Target, the phosphohistidine phosphatase SixA from an Elusimicrobiota bacterium: MQVLIVRHAAAGDRAEWSKKGKPDEIRPLTQKGRDKWRQAAKGLCALVDKIDVIVSSPLARAIETADILHKRFPSAKLEKLEALRPGGEAAPVFARLGEADGPAVVAFVGHEPDLSALLARMLTGEPDSFADLRKGSTALVEFEAAPKPGRGVLRWLLQPSQLRRMA

Starting minibinder, 84 residues: MNSDFLDFILEFAELLRQFLKNRSKISLKAKKRQMKNQIEVLVKFFGSEEDYKEIMKKLKGLLGDSIESIDKFIEYIRELKKKN

Structure prediction before any mutation:
Amino acid sequence: MQVLIVRHAAAGDRAEWSKKGKPDEIRPLTQKGRDKWRQAAKGLCALVDKIDVIVSSPLARAIETADILHKRFPSAKLEKLEALRPGGEAAPVFARLGEADGPAVVAFVGHEPDLSALLARMLTGEPDSFADLRKGSTALVEFEAAPKPGRGVLRWLLQPSQLRRMA
Amino acid sequence: MNSDFLDFILEFAELLRQFLKNRSKISLKAKKRQMKNQIEVLVKFFGSEEDYKEIMKKLKGLLGDSIESIDKFIEYIRELKKKN
């Protein structure tokens, strides 16, 4: 099983959005963030042959990131998972991963610091983060057997600028 | 050797260094395997087979049992960047 961990693309400034009195949940990607992520998602096509399911946080910036990814992998199913919200629990993420077929490729689109903690759990079994994922970064984790904490092997971690240069 | 290839190796080496500082339970053997996987991807797009062999030879000798080994590897890559 292969798992892609994607931090949502660049969104509008949080402080400026807050001044408008609008909920953070609907804060969108910037046009520049969308354009850069489209190019990075094109670069992902050179590394990843398929995605069977894209599971995103329900927040607008994550949904937009997942929608752009889906345009490059249109056979993928699109899903939302509440556990991918900021502050969400890891156990439902692993439960969803356990429901997928053994050869599946599953993408999760979410937020920091939760995604770096999720990555650490996949590699070590513990949430102690070793790195911050930049917006639009993607990591590939491989599980040879059941997708359980501590059983993952990191194949690569690429920043959006590296992905764009692969396009 | 390609400047982008060297920059991307450095970025990943810094991530592995953070593992050691954060007392991660990932074994040094697993960290070495993860570095190898990353280098293989970067060679495909930014390097050559000769670049891969040179870097892997140095990696085999340096990324061993300690944070000091990772620092030595980082220093080696930085010196390669200075030479172009």

The site spans the target's strand residues V153 to L158, a stretch from A120 to A131, and helical residues A46, L47, Q162, R165 and M166. The binder meets it with its first two helices and the loop between them. All structures and changes in binding described here come from computation, not experiment. Every substitution is in the binder, and each mutant is compared with the parent sequence, the best one found up to that point.

## D4S

Binder D4, in helix 1, lies against target R165 and forms a salt bridge with it. What happens with serine there?

The substitution is predicted to be neutral, so the parent sequence stays. S4 hydrogen-bonds to R165, which may make up for the lost charge pair. Binder N22 also loses its hydrogen bond to the backbone of target S129.

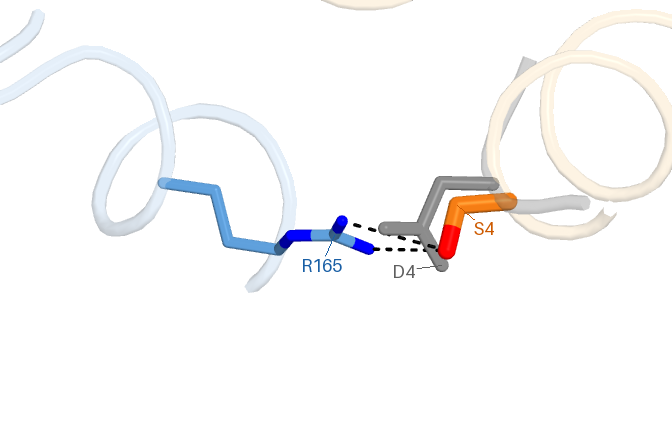
D4S beside target R165, with the old side chain gray, the new one orange and target residues blue. Throughout, dashed lines are the polar contacts of just the one model drawn; only those that persist from model to model count as bonds in the text.

## Q18W

Binder Q18, in helix 1, rests on target F130. How does tryptophan fare in its place?

It is predicted to be deleterious and is dropped. The mutant cannot be placed reliably on the target, so its contacts are unknown. The bulky indole may not fit beside this target loop.

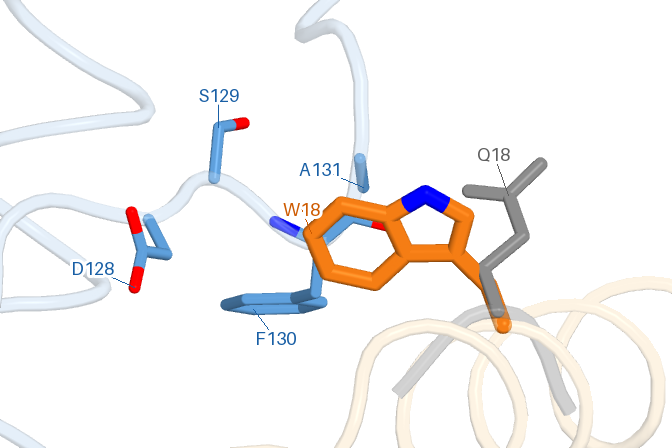
Q18W, laid onto the parent's pose, with target D128, S129, F130 and A131.

## E11R

Binder E11, in helix 1, only grazes target R134, Q159 and Q162. What does reversing its charge do?

The prediction is a deleterious change, with no dependable bound structure. Repulsion between the new arginine and target R134 is a plausible cause. E11 stays.

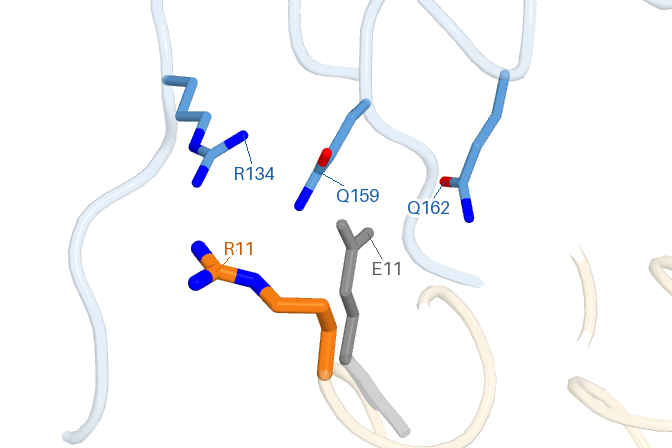
E11R with target R134, Q159 and Q162.

## E11D+R33Q+F45H

Besides E11 with its glancing contacts, this mutant alters two helix 2 residues: R33, which leans on target V153, and F45, which sits against target A46, L47 and M166. What is their combined effect?

Together they are predicted to be deleterious, and none is kept. The binding geometry becomes uncertain. A polar histidine seems ill suited to the nonpolar patch around F45, but the three effects cannot be separated.

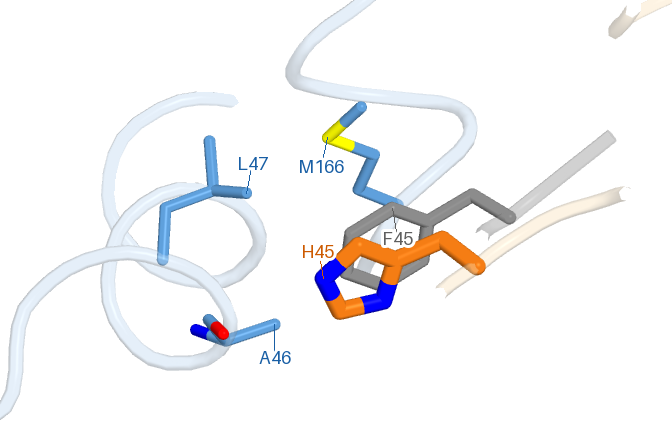
F45H with target A46, L47 and M166.

## Q34Y

Binder Q34, in helix 2, contacts target L154. What follows from putting tyrosine here?

Q34Y is predicted to be beneficial and enters the parent sequence. Y34 touches both L154 and W156, so its ring probably covers this hydrophobic strand better than an amide does. Binder F8 also reaches target R165, while binder F12, L15 and N22 lose contact with target L154, A131 and S129, respectively.

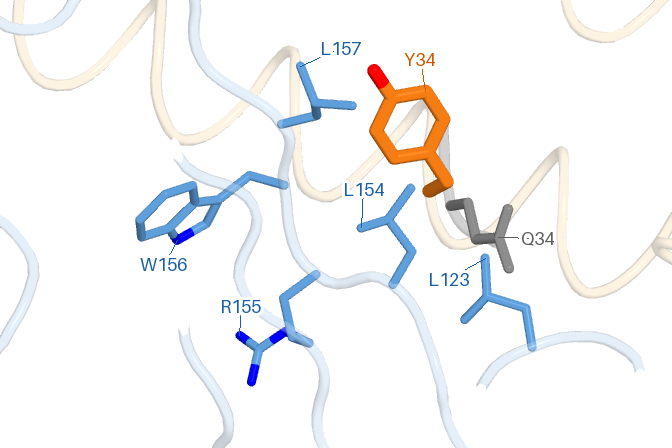
Q34Y with target L123, L154, R155, W156 and L157.

## F46L

Binder F46, in helix 2, lies against target R165 and M166. How does leucine compare?

The exchange is predicted to be deleterious, so F46 remains. L46 only brushes R165 and misses M166, and binder K25 stops resting on target E126. Hydrophobicity alone seems insufficient: the reach and flat face of the ring probably matter.

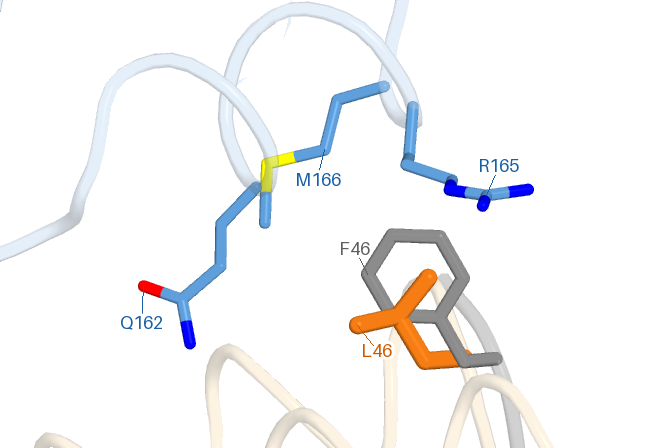
F46L with target Q162, R165 and M166.

## F46K

What if the same phenylalanine, against target R165 and M166, becomes lysine?

A strongly deleterious effect is predicted, and the mutant is discarded. No trustworthy pose emerges. Lysine lacks the ring, as leucine does, and also brings a positive charge near R165, which could explain the larger penalty.

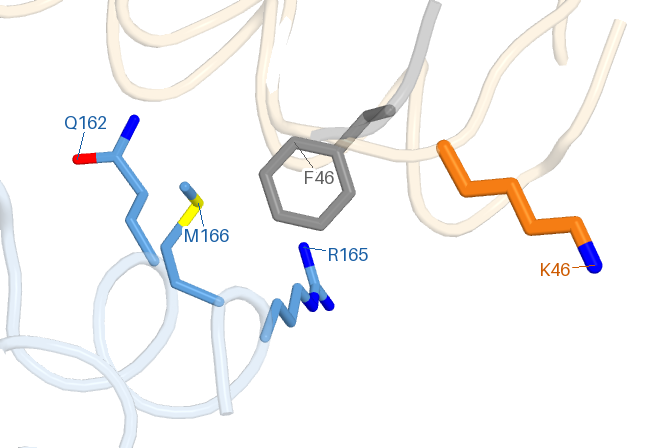
F46K with target Q162, R165 and M166.

## I26K

In the parent sequence, binder loop residue I26 touches target T124 and F130. What does lysine do here?

This substitution is predicted to be deleterious and is not retained. K26 keeps T124 but loses F130, and neighboring K25 no longer lies against target E126. A compact hydrophobic side chain probably seats the loop better than a flexible, charged one.

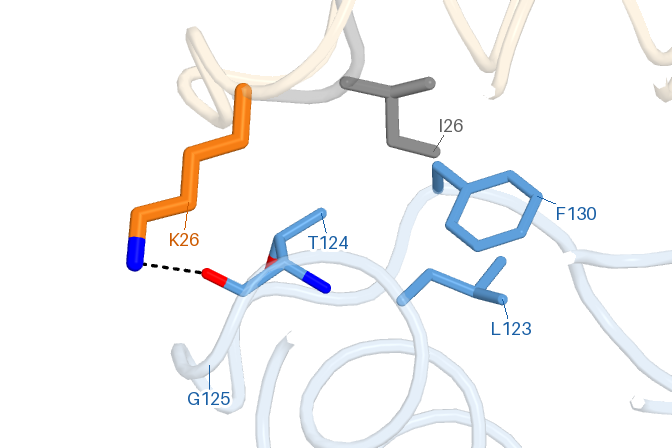
I26K with target L123, T124, G125 and F130.

## L42R

Binder L42, in helix 2, makes only faint contact with target L158 and Q162. What is the effect of arginine?

L42R is predicted to be strongly deleterious, and the parent sequence stands. With no reliable complex to inspect, the cause is uncertain. A long, charged side chain may crowd the surroundings of L158 or disturb the binder's own core.

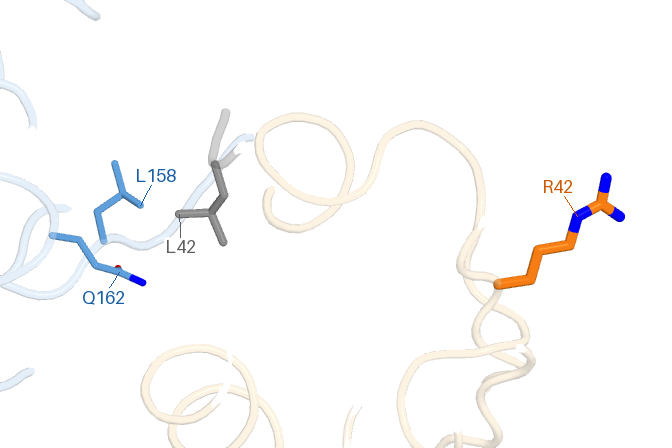
L42R, laid onto the parent's pose, with target L158 and Q162.

## F45I

Binder F45 covers target A46, L47 and M166. How does isoleucine perform on this patch?

The predicted effect is strongly deleterious, so F45 stays. The mutant's position on the target is left in doubt. Isoleucine is nonpolar, but it is shorter and branches near the backbone, so it probably cannot fill the ring's space.

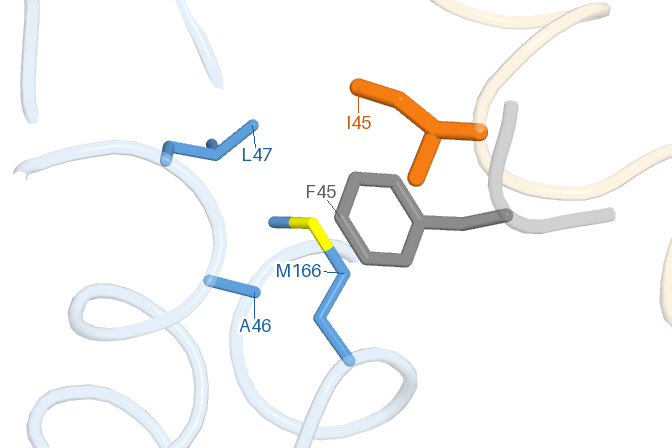
F45I with target A46, L47 and M166.

## F8Y

Binder F8, in helix 1, rests against target Q162 and R165. What does adding a hydroxyl do?

F8Y is predicted to be strongly beneficial and joins Q34Y in the parent sequence. Y8 keeps both contacts and hydrogen-bonds to R165, while binder L15 regains target A131. Tyrosine likely suits these polar neighbors by offering a hydrogen-bond partner without giving up the ring.

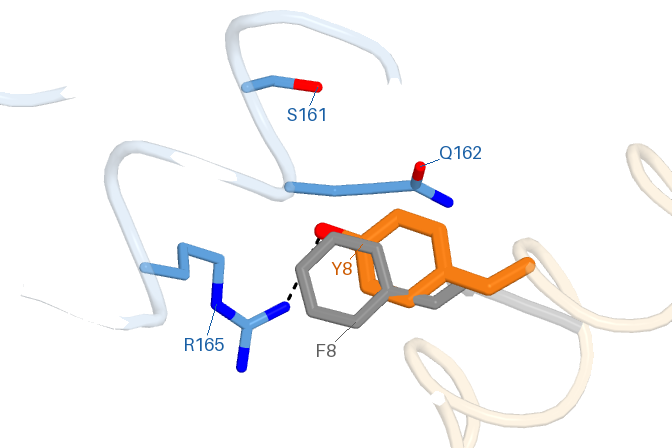
F8Y with target S161, Q162 and R165.

## I70M

Binder I70, in helix 4, has no consistent contact with the target. What changes with methionine?

The swap is predicted to be neutral and is not carried forward. M70 makes no lasting target contact either, and the binder presumably accommodates either nonpolar residue.

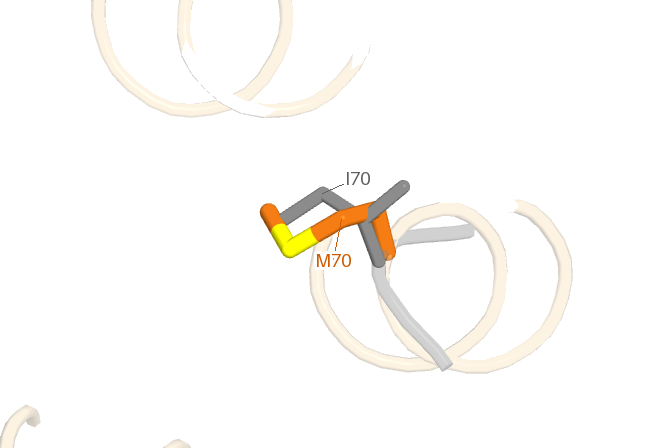
I70M, with no target residue near enough to be drawn.

## Y8E+V41M+F46W

Binder Y8 touches target Q162 and R165, hydrogen-bonding to the latter. In helix 2, V41 meets target L47, W156 and L158, and F46 meets target Q162, R165 and M166. What happens when all three change?

The combination is predicted to be strongly deleterious and is set aside. Yet E8 hydrogen-bonds to Q162 and forms a salt bridge with R165, M41 adds M166, and W46 keeps its predecessor's partners. Elsewhere, binder I26 gains target F130, but D4 loses its salt bridge and other contact with R165, and L15 loses A131.

E8 may merely displace D4 while sacrificing a useful ring, or the two larger side chains may crowd each other. No single substitution can be blamed.

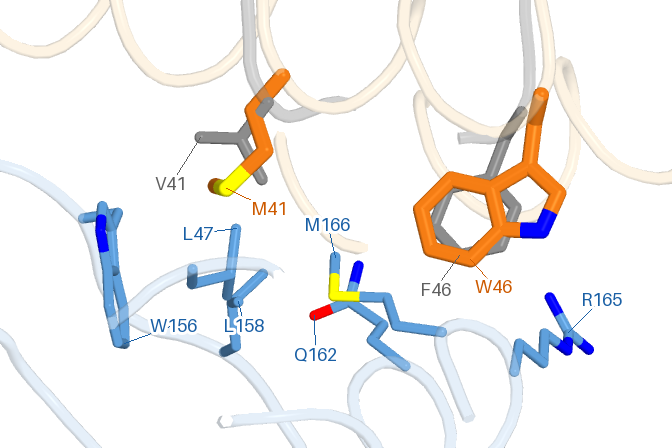
V41M+F46W with target L47, W156, L158, Q162, R165 and M166.

## L15I+R23H+K31A

Binder L15, in helix 1, contacts target F130, A131 and L157. Neither R23 in the loop nor K31 in helix 2 holds a lasting target contact. How does this mutant fare?

It is predicted to be beneficial, and all three substitutions pass into the parent sequence. H23 lies against target T124, E126 and D128, hydrogen-bonding to T124 and the D128 backbone. I15 keeps F130 and L157, and A31 stays clear of the target.

Binder F12 gains target L154 and L157, and F19 gains T124, while R33 loses a salt bridge with target E142 and V41 loses L158. Anchoring of the loop by H23 is a plausible explanation, though no mutant tests it alone.

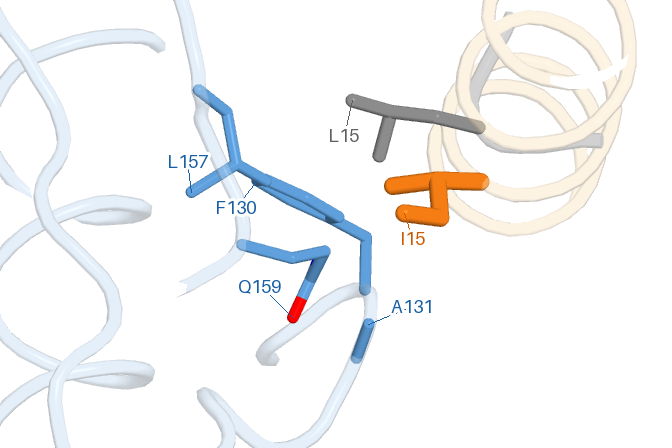
L15I with target F130, A131, L157 and Q159.

## F19L

Binder F19, in helix 1, spreads across target A120, L123, T124 and F130. What does leucine do in its place?

The change is predicted to be beneficial and is kept. L19 retains only F130, binder E11 loses a hydrogen bond to target Q162, and F12 and I15 lose L157. These contacts do not explain the gain, although a smaller side chain might relieve crowding.

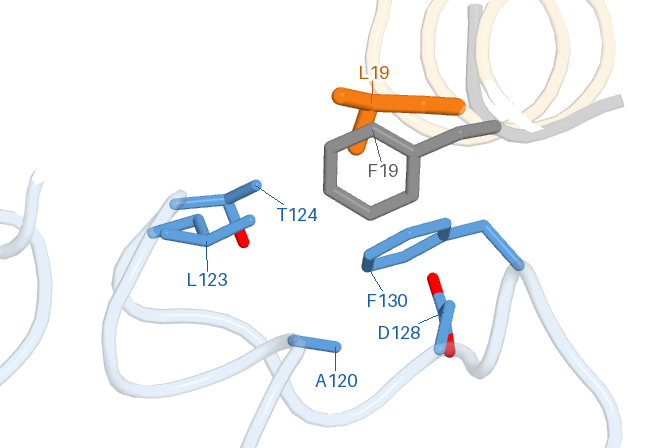
F19L with target A120, L123, T124, D128 and F130.

## What the target wants

The best design overall carries F8Y+L15I+F19L+R23H+K31A+Q34Y. Its interface is modelled with confidence, and it is predicted to bind far better than the starting design.

Final sequence: MNSDFLDYILEFAEILRQLLKNHSKISLKAAKRYMKNQIEVLVKFFGSEEDYKEIMKKLKGLLGDSIESIDKFIEYIRELKKKN

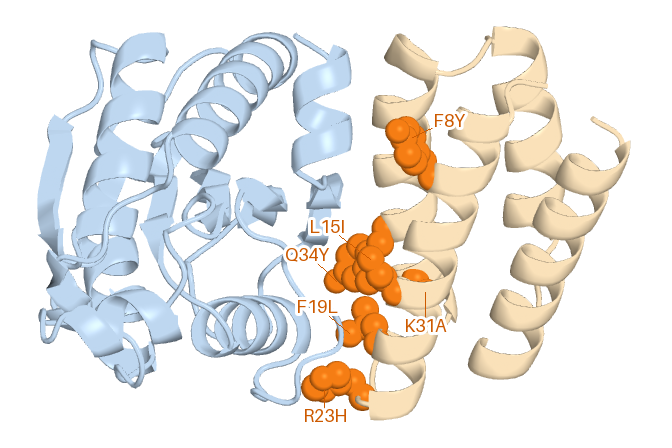
The final complex, with the target pale blue, the binder pale orange and side chains that differ from the start as orange spheres.

The predictions favor aromatic rings at four binder positions: Y8 against target Q162 and hydrogen-bonded to R165, Y34 on target L123, V153 and L154, F45 on target A46, L47 and M166, and F46 on target R165 and M166. Near target F130, they favor leucine over phenylalanine at binder position 19 and glutamine over tryptophan at 18. In the binder's loop, they favor isoleucine over lysine at 26. H23, bonded to target T124 and D128, is supported only together with I15 and A31.

Binder N37 and Q38 hydrogen-bond to the backbone of target L154 and L157, and V41 rests on W156, though none was varied alone. Binder position 4 accepts either aspartate or serine as a partner for R165.

The predictions argue against replacing F45 or F46 with aliphatic residues, and against positive charge at binder positions 11, 26, 42 and 46, even where the original residue hardly meets the target.